The starting design is a nanobody that sits with all three CDR loops, and part of its framework, against a heavy metal-binding domain-containing protein from Desulfurobacteriaceae.

Target: MILSFGEIPHEHEIVNIAYAFAQQKMKTWFNGELPIDPVMRVVSMLEQQAEQLEANGVKNITIQITHAADEDGEMVVNVWGMGTIVRVKGVEEKKTEDGGRE

Starting nanobody: EVQLVESGGGLVQPGGSLTLSCAASGSISIVFRMAWYRQAPGKKRELVAGIALLGDTDYMDSVKGRFTISRDNAKNSVYLQMNSLRAEDTAVYYCAANVYTYPRRYSLRWGQGTLVTVSS

A model of the two together, with the target as the first chain:
Amino acid sequence: MILSFGEIPHEHEIVNIAYAFAQQKMKTWFNGELPIDPVMRVVSMLEQQAEQLEANGVKNITIQITHAADEDGEMVVNVWGMGTIVRVKGVEEKKTEDGGRE
Amino acid sequence: EVQLVESGGGLVQPGGSLTLSCAASGSISIVFRMAWYRQAPGKKRELVAGIALLGDTDYMDSVKGRFTISRDNAKNSVYLQMNSLRAEDTAVYYCAANVYTYPRRYSLRWGQGTLVTVSS
């Protein structure tokens, strides 16, 4: 999946717009491992939506973060994401079109 | 391939300041959370500070108020400003990052380390 927070320079067609949301408690303390970035979770959700549409890219990924308290008063991070799902022409998936069948 | 390269380590007197830098380079699509770890001789490696892609930070208790983590996403770089340094801060400091590499690889990467020595 081609993922970009900006434009994709290769020729492509626009397929749809994807949205994603993740909420995470502010506790991001490591216990010997690097914790998962909530933005990585949102980007992964955008990638999954593009994959479901048989697309190969998401461009202009935009992320917004807000801080709030949940119903129990615990501090949380709300992460909103969007991106433009695209089909990029001539990508590595097509690198194996040896023999010129099309 | 992805490489993390630390710089800025050195010898400094107690109460002094030092800035560590780490740049991620190679075939990287996205750098997510970045962090600084440290390891003193004979001790376990410990988290010092972390910073998410969009700026949320976290610190170990003993460095709160003395150290500041920051990042420059255009340069895929993370920084550790260390102020009011103490002998206990002497360690090798390592940069770590979660990265996405095209076409589908999410991975944890580590730098080689940079030595910080706080001594009179």
């Amino acid at each position: 999946m081609i993922l970009s927070f900006g434009e994709i320079p290769h020729e492509h067609e626009i397929v749809n717009i994807a949205y994603a949301f993740a909420q995470q408690k502010m506790k991001t303390w490591f216990n010997g491992e690097l914790p998962i970035d909530p933005v990585m979770r949102v980007v992964s959700m955008l990638e999954q939506q593009a994959e479901q549409l048989e697309a190969n890219g998401v461009k202009n990924i935009t992320i917004q973060i807000t801080h709030a308290a949940d119903e129990d008063g615990e501090m949380v991070v709300n992460v909103w994401g969007m991106g433009t799902i695209v089909r990029v022409k001539g990508v590595e998936e097509k690198k194996t079109e040896d023999g010129g069948r099309e | 391939e992805v490489q993390l390269v630390e710089s800025g380590g050195g010898l400094v007197q107690p109460g002094g300041s030092l800035t560590l830098s780490c740049a991620a380079s190679g075939s990287i699509s996205i750098v997510f959370r970045m962090a600084w770890y440290r390891q003193a001789p004979g001790k376990k490696r410990e988290l010092v500070a972390g910073i998410a892609l969009l700026g949320d930070t976290d610190y170990m208790d003993s460095v709160k108020g003395r150290f500041t983590i920051s990042r420059d996403n255009a340069k895929n770089s993370v920084y550790l400003q260390m102020n009011s340094l103490r002998a206990e801060d002497t360690a090798v400091y390592y940069c770590a990052a979660n990265v996405y590499t095209y076409p589908r690889r999410y991975s944890l990467r580590w730098g080689q380390g940079t030595l910080v020595t706080v001594s009179s």

CDR1 lies on the target's helical Val39, Met40 and Val43, CDR2 reaches its strand residues Ile63 and Ile65, and CDR3 spans its Met1, Glu47 and Glu51. Numbering runs sequentially along each chain. All structures and outcomes here are computed, not measured. Each mutant is made from, and compared with, the parent sequence, meaning the best design so far.

## Mutant 1: positions 32 and 58

Problem: Binder Phe32 rests on target Asp37, Val39, Met40 and Val43, and binder Asp58 on target Trp29. Does isoleucine in place of Phe32, with methionine in place of Asp58, weaken predicted binding?

Solution: Yes, it is predicted to be weaker, with no reliable pose. Either mutation could be responsible.

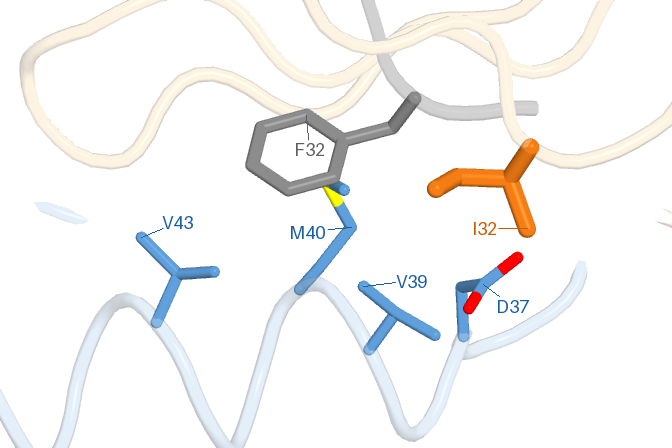
Isoleucine in place of Phe32, with the old side chain gray, the new one orange, and target Asp37, Val39, Met40 and Val43 blue. These views use one predicted model apiece and draw its polar contacts as dashes; the text counts only contacts that most of the models share.

## Mutant 2: position 32

Problem: Up, down or flat: where does predicted binding go with arginine in place of Phe32, on that same patch?

Solution: Down. No trustworthy pose emerges, and a charged side chain probably suits the greasy helix poorly.

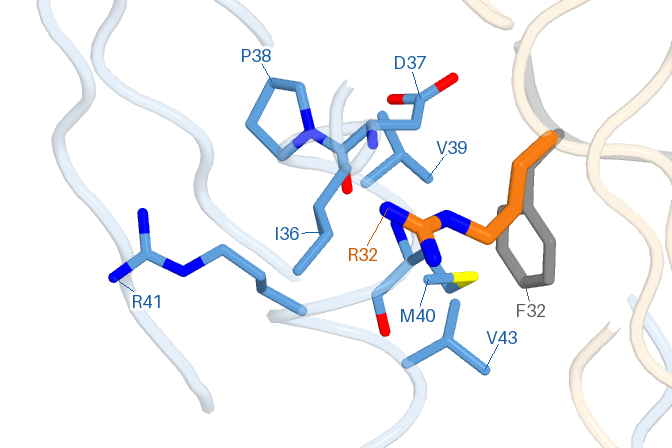
Arginine in place of Phe32, overlaid on the parent's pose near target Asp37, Val39, Met40 and Val43.

## Mutant 3: position 103

Problem: Binder Pro103 shares a backbone hydrogen bond with target Met1. Would serine in place of Pro103 improve the design?

Solution: No, it is a predicted setback, with an uncertain pose. Proline's rigid ring may help shape CDR3.

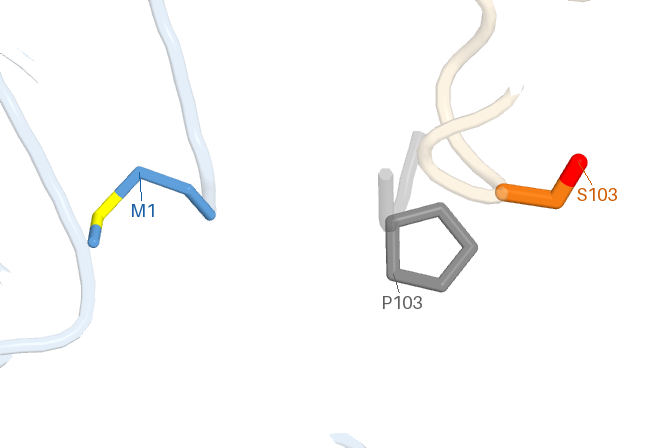
Serine in place of Pro103, overlaid on the parent's pose near target Met1.

## Mutant 4: positions 52 and 99

Problem: Binder Ala52 grazes target Asp37, while binder Val99 makes no lasting contact. How would serine in place of Ala52 and isoleucine in place of Val99 fare?

Solution: Likely far better, and this becomes the parent sequence. Ser52 only brushes target Ile65, and Ile99 target Met40. Binder Asp56 gains contact with target Ile65, while binder Phe32 and Arg33 stop packing against target Asp37 and Leu34, respectively. These small changes do not explain so large a gain, and neither mutation can be credited alone.

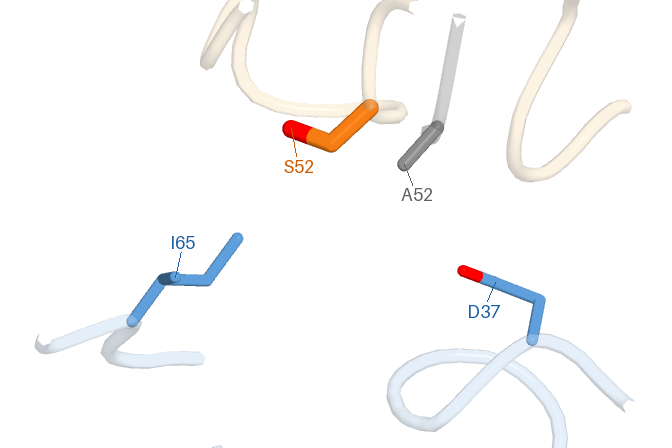
Serine in place of Ala52, with target Asp37 and Ile65.

## Mutant 5: position 108

Problem: Binder Leu108 leans on target Leu34. Does tryptophan in place of Leu108 weaken predicted binding?

Solution: It is predicted to be stronger, in fact, and the mutation is kept. Trp108 covers target Leu34 and Pro35 and hydrogen bonds to the latter's backbone. The indole seems to suit this loop by offering both a broad face and a donor that leucine lacks.

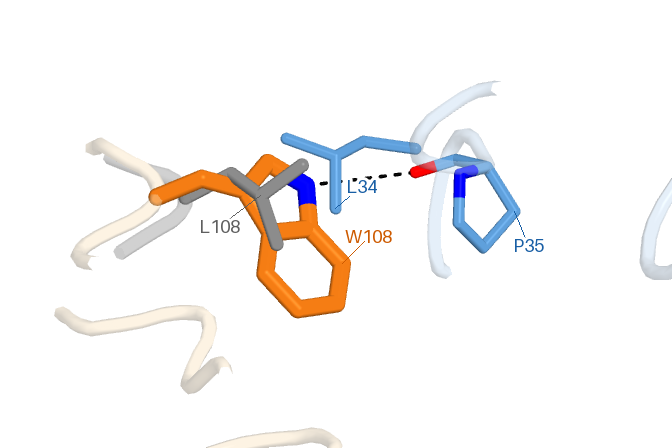
Tryptophan in place of Leu108, with target Leu34 and Pro35.

## Mutant 6: position 104

Problem: Binder Arg104 forms a salt bridge with target Glu51. Does tyrosine in place of Arg104 send predicted binding up, down or nowhere?

Solution: Down, sharply. Tyr104 lies against target Glu47 and Glu51, but the salt bridge is gone. A bulky neutral ring is probably a poor partner for these acids.

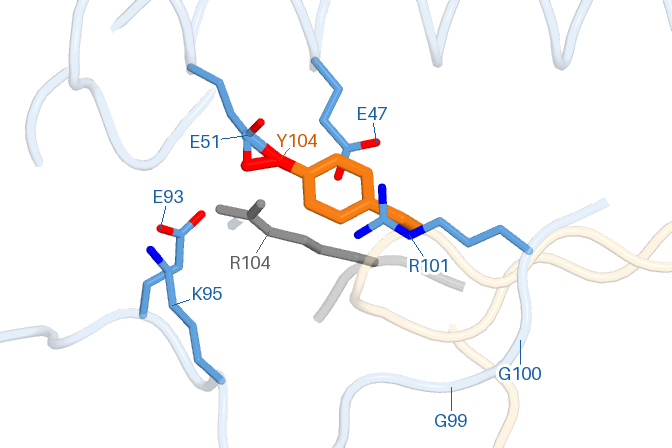
Tyrosine in place of Arg104, with target Glu47 and Glu51.

## Mutant 7: position 32

Problem: Binder Phe32 now sits on target Val39, Met40 and Val43. Would methionine in place of Phe32 be an improvement?

Solution: No, a large predicted setback, without a dependable pose. Hydrophobicity alone seems insufficient, so the flat, rigid ring may matter.

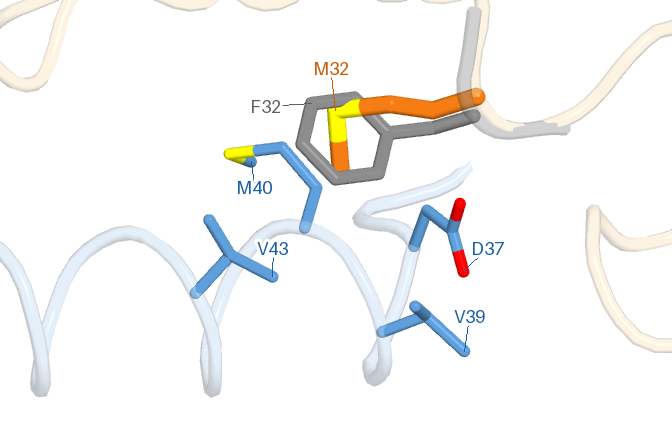
Methionine in place of Phe32, overlaid on the parent's pose near target Val39, Met40 and Val43.

## Mutant 8: position 103

Problem: Were the binder to carry glutamine in place of Pro103, whose backbone pairs with target Met1, how would it fare?

Solution: Likely far worse, and its placement is unresolved. Glutamine could make the same backbone bond, which again suggests that proline contributes shape.

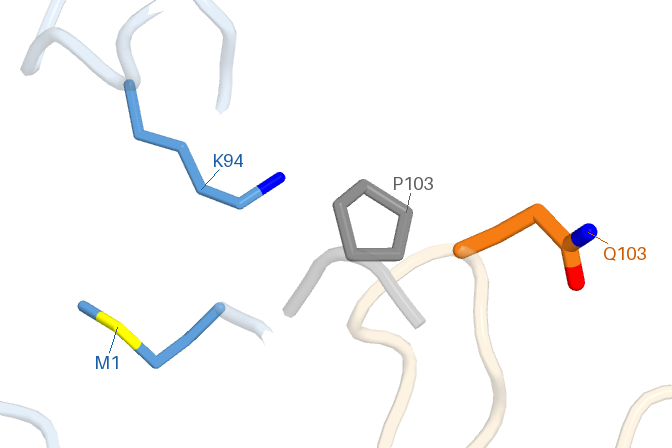
Glutamine in place of Pro103, overlaid on the parent's pose near target Met1 and Lys94.

## Mutant 9: positions 52 and 98

Problem: Binder Ser52 skims target Ile65, and binder Asn98 meets target Met40. Do phenylalanine in place of Ser52 and isoleucine in place of Asn98 weaken predicted binding?

Solution: Yes, it is predicted to be much weaker. Phe52 reaches target Trp29, Asp37, Val39 and Ile65, and Ile98 touches target Asp37 and Met40. However, binder Tyr37, Leu54 and Met60 lose target Leu34, Ile65 and Phe30, respectively. The added bulk may push neighboring surfaces apart.

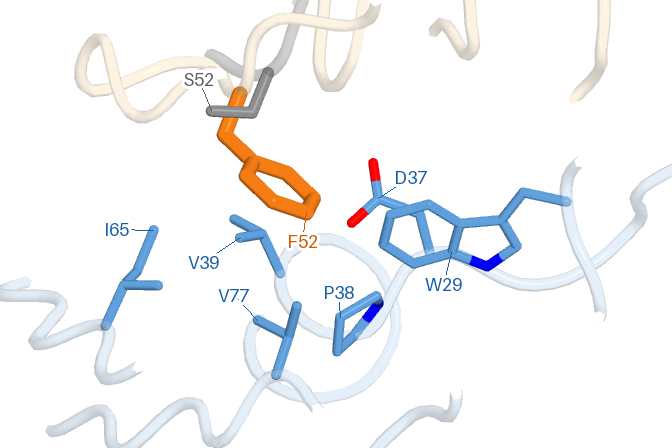
Phenylalanine in place of Ser52, with target Trp29, Asp37, Val39 and Ile65.

## Mutant 10: positions 100 and 104

Problem: Binder Tyr100 touches the target's Leu3 and hydrogen bonds to its Glu47 and Met1 backbone, while binder Arg104 pairs with target Glu51. With arginine in place of Tyr100 and serine in place of Arg104, is predicted binding up, down or flat?

Solution: Up, and both mutations join the parent sequence. Arg100 keeps the Met1 and Leu3 contacts and forms a salt bridge with target Glu47, to which Ser104 also hydrogen bonds. Together these may outweigh losing the Glu51 bridge, some CDR3 contact with target Met1, and binder Tyr106's packing against Glu47.

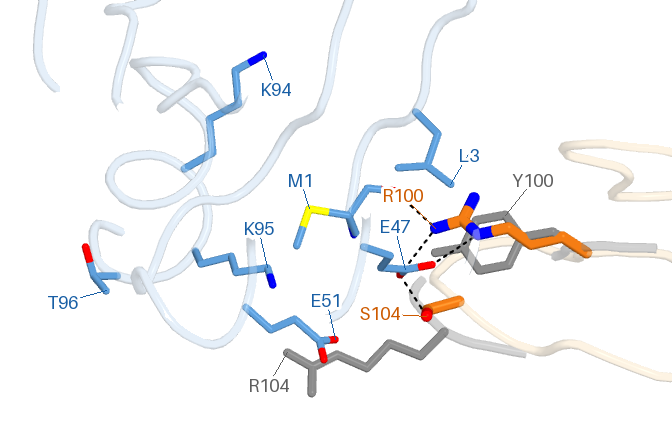
Arginine in place of Tyr100 and serine in place of Arg104, with target Met1, Leu3, Glu47 and Glu51.

## Mutant 11: positions 52 and 100

Problem: Binder Ser52 brushes target Ile65, and binder Arg100 holds target Met1, Leu3 and Glu47. Would glycine in place of Ser52 and asparagine in place of Arg100 improve things?

Solution: No, a major predicted setback, and the pose shifts. Gly52 grazes target Trp29 and Asp37, while Asn100 scarcely reaches target Leu3. Losing arginine's length and charge is a plausible cause, though glycine may contribute.

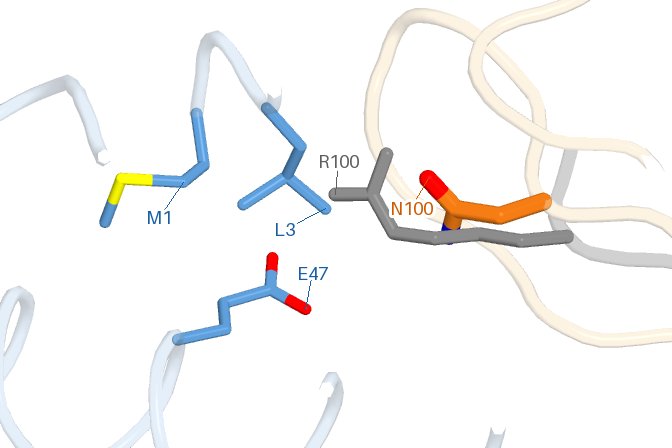
Asparagine in place of Arg100, with target Met1, Leu3 and Glu47.

## Mutant 12: positions 32 and 106

Problem: Binder Phe32 covers target Val39, Met40 and Val43. Binder Tyr106 rests on the target's Met40 and Ser44 and hydrogen bonds to its Glu47. How would glycine in place of Phe32 and phenylalanine in place of Tyr106 fare?

Solution: Likely far worse, with no credible pose. Earlier mutants make the missing Phe32 ring a suspect, but the lost hydroxyl could also matter.

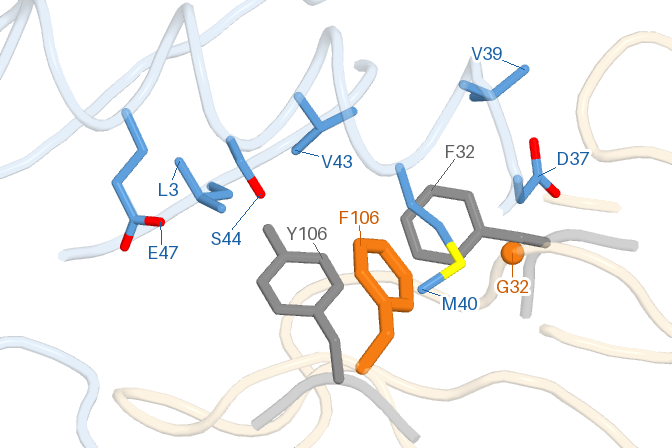
Glycine in place of Phe32 and phenylalanine in place of Tyr106, with target Val39, Met40, Val43, Ser44 and Glu47.

## Mutant 13: positions 33 and 53

Problem: Binder Arg33 lies against target Trp29 and Asp37, and binder Leu53 against target Phe5 and Val39. Do lysine in place of Arg33 and phenylalanine in place of Leu53 weaken predicted binding?

Solution: Yes, the predicted loss is large. Lys33 contacts target Trp29, Phe30 and Asp37, and Phe53 keeps leucine's partners, with both adding hydrogen bonds. Yet binder Leu54 loses target Ile63, and binder Trp108 loses target Pro35. Local gains apparently come at a cost elsewhere.

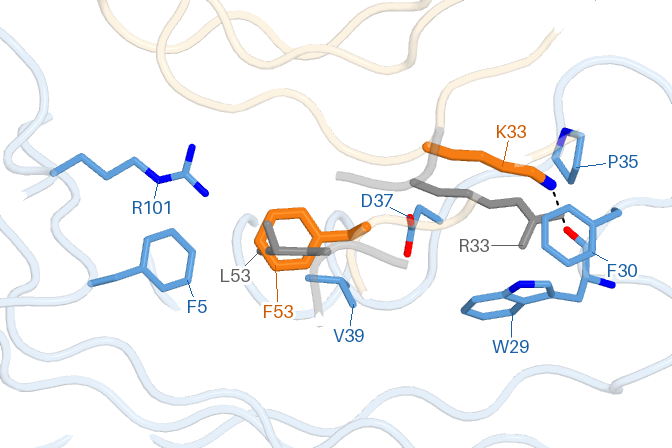
Lysine in place of Arg33 and phenylalanine in place of Leu53, with target Phe5, Trp29, Phe30, Asp37 and Val39.

## Mutant 14: positions 59 and 103

Problem: Binder Tyr59 lightly touches target Phe30, and binder Pro103 now only skims target Met1 and Glu47. Would phenylalanine in place of Tyr59 and asparagine in place of Pro103 help?

Solution: No, a predicted setback. Phe59 keeps its light touch, Asn103 has no stable partner, and other binder residues lose packing against target Phe5, Phe30 and Pro35. A looser CDR3 would fit the other proline replacements, although this pair cannot isolate it.

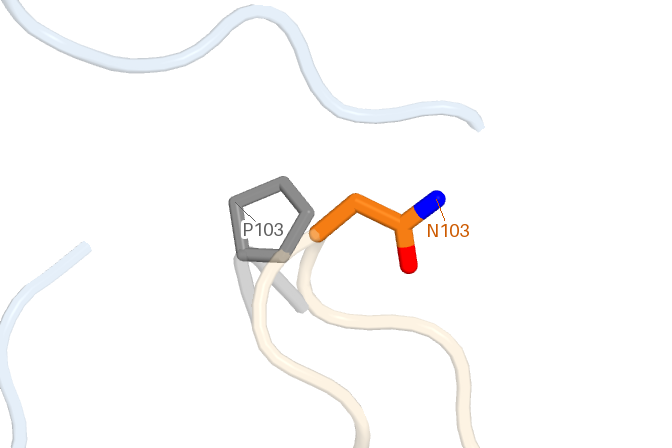
Asparagine in place of Pro103, with no target residue close enough to draw.

## Mutant 15: position 32

Problem: How would the binder fare with isoleucine in place of Phe32 as the only mutation, facing target Val39, Met40 and Val43?

Solution: Likely far worse, with no settled pose. A branched side chain apparently cannot replace the ring, even with binder Asp58 intact.

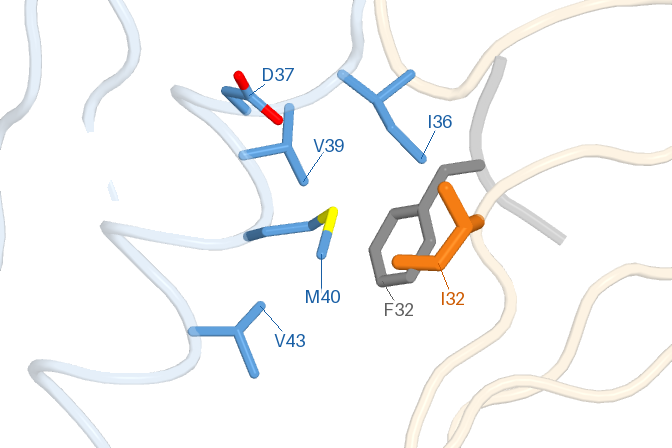
Isoleucine in place of Phe32, with target Val39, Met40 and Val43.

## Mutant 16: position 100

Problem: Binder Arg100 links target Met1, Leu3 and Glu47. Does aspartate in place of Arg100 weaken predicted binding?

Solution: Yes, it is predicted to be far weaker, and cannot be placed reliably. Aspartate is short and would probably repel target Glu47.

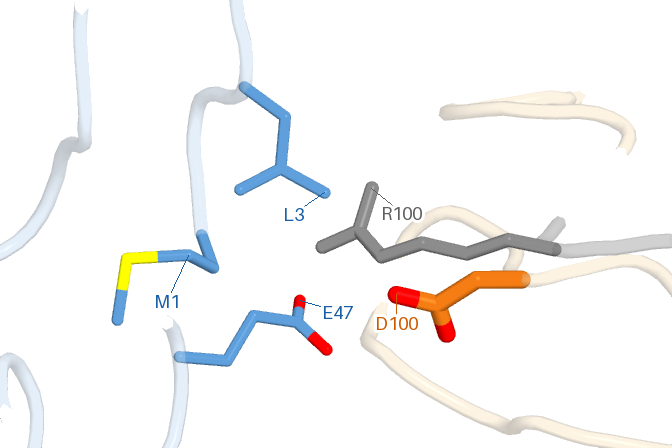
Aspartate in place of Arg100, with target Met1, Leu3 and Glu47.

## Mutant 17: position 106

Problem: Binder Tyr106 spans target Met40, Ser44 and Glu47. With asparagine in place of Tyr106, is predicted binding up, down or flat?

Solution: Down. Asn106 retains only target Met40, which binder Asn98 no longer packs against. Asparagine seems too short to follow successive turns of the helix.

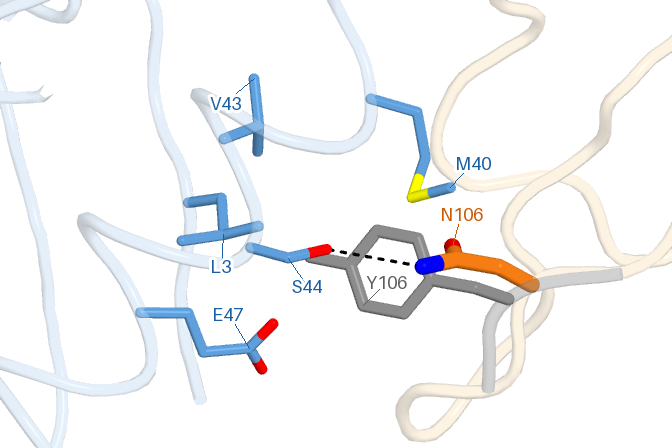
Asparagine in place of Tyr106, with target Met40, Ser44 and Glu47.

## Mutant 18: position 33

Problem: Binder Arg33 sits against target Trp29 and Asp37. Would leucine in place of Arg33 improve the design?

Solution: No, a large predicted setback. Leu33 keeps both partners and adds target Pro35, but the nanobody shifts. Binder Tyr37 loses target Leu34, and binder Leu53 loses target Phe5 and Val39. Arginine may help set how the whole binder sits.

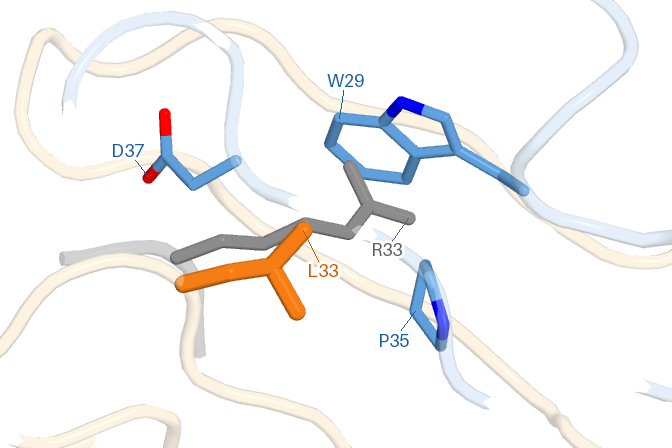
Leucine in place of Arg33, with target Trp29, Pro35 and Asp37.

## Mutant 19: positions 100 and 108

Problem: Binder Arg100 engages target Met1, Leu3 and Glu47, and binder Trp108 covers target Leu34 and Pro35. How would tyrosine in place of Arg100 and leucine in place of Trp108 fare?

Solution: Likely far worse, with no convincing pose. Restoring these starting residues presumably gives up the Pro35 contacts and, with binder Ser104 still present, leaves neither position 100 nor 104 able to form a salt bridge.

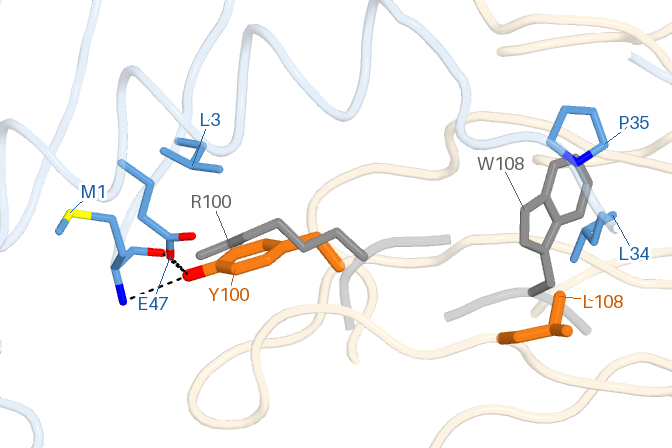
Tyrosine in place of Arg100 and leucine in place of Trp108, with target Met1, Leu3, Leu34, Pro35 and Glu47.

## What the predictions favor

The best design is mutant 10, predicted to bind far better than the start. It carries Ser52, Ile99, Arg100, Ser104 and Trp108, and its interface is modelled with confidence.

Final nanobody: EVQLVESGGGLVQPGGSLTLSCAASGSISIVFRMAWYRQAPGKKRELVAGISLLGDTDYMDSVKGRFTISRDNAKNSVYLQMNSLRAEDTAVYYCAANIRTYPSRYSWRWGQGTLVTVSS

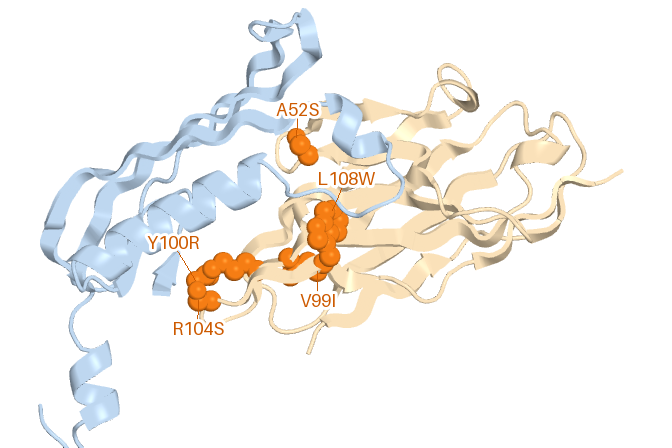
The final complex, with the target pale blue, the binder pale orange and the side chains that differ from the start as orange spheres.

The predictions favor phenylalanine at binder position 32, against the target's hydrophobic Val39, Met40 and Val43, and tryptophan at 108, against its Leu34 and Pro35. Around target Glu47, they favor a long positive side chain supported by hydroxyls: binder Arg100 together with Ser104, plus Tyr106 lying along the helix. They also favor keeping binder Arg33 and Pro103, probably for positioning, and the small Ser52 alongside Ile99, a pair whose benefits are never separated.

They argue against trading the ring at binder position 32 for a charged or aliphatic side chain, putting an acid at 100, placing tyrosine at 104 or shortening 106. New contacts around binder positions 33, 52 and 53 also deserve caution, because designs that gain them while losing packing elsewhere can be predicted to bind much more weakly.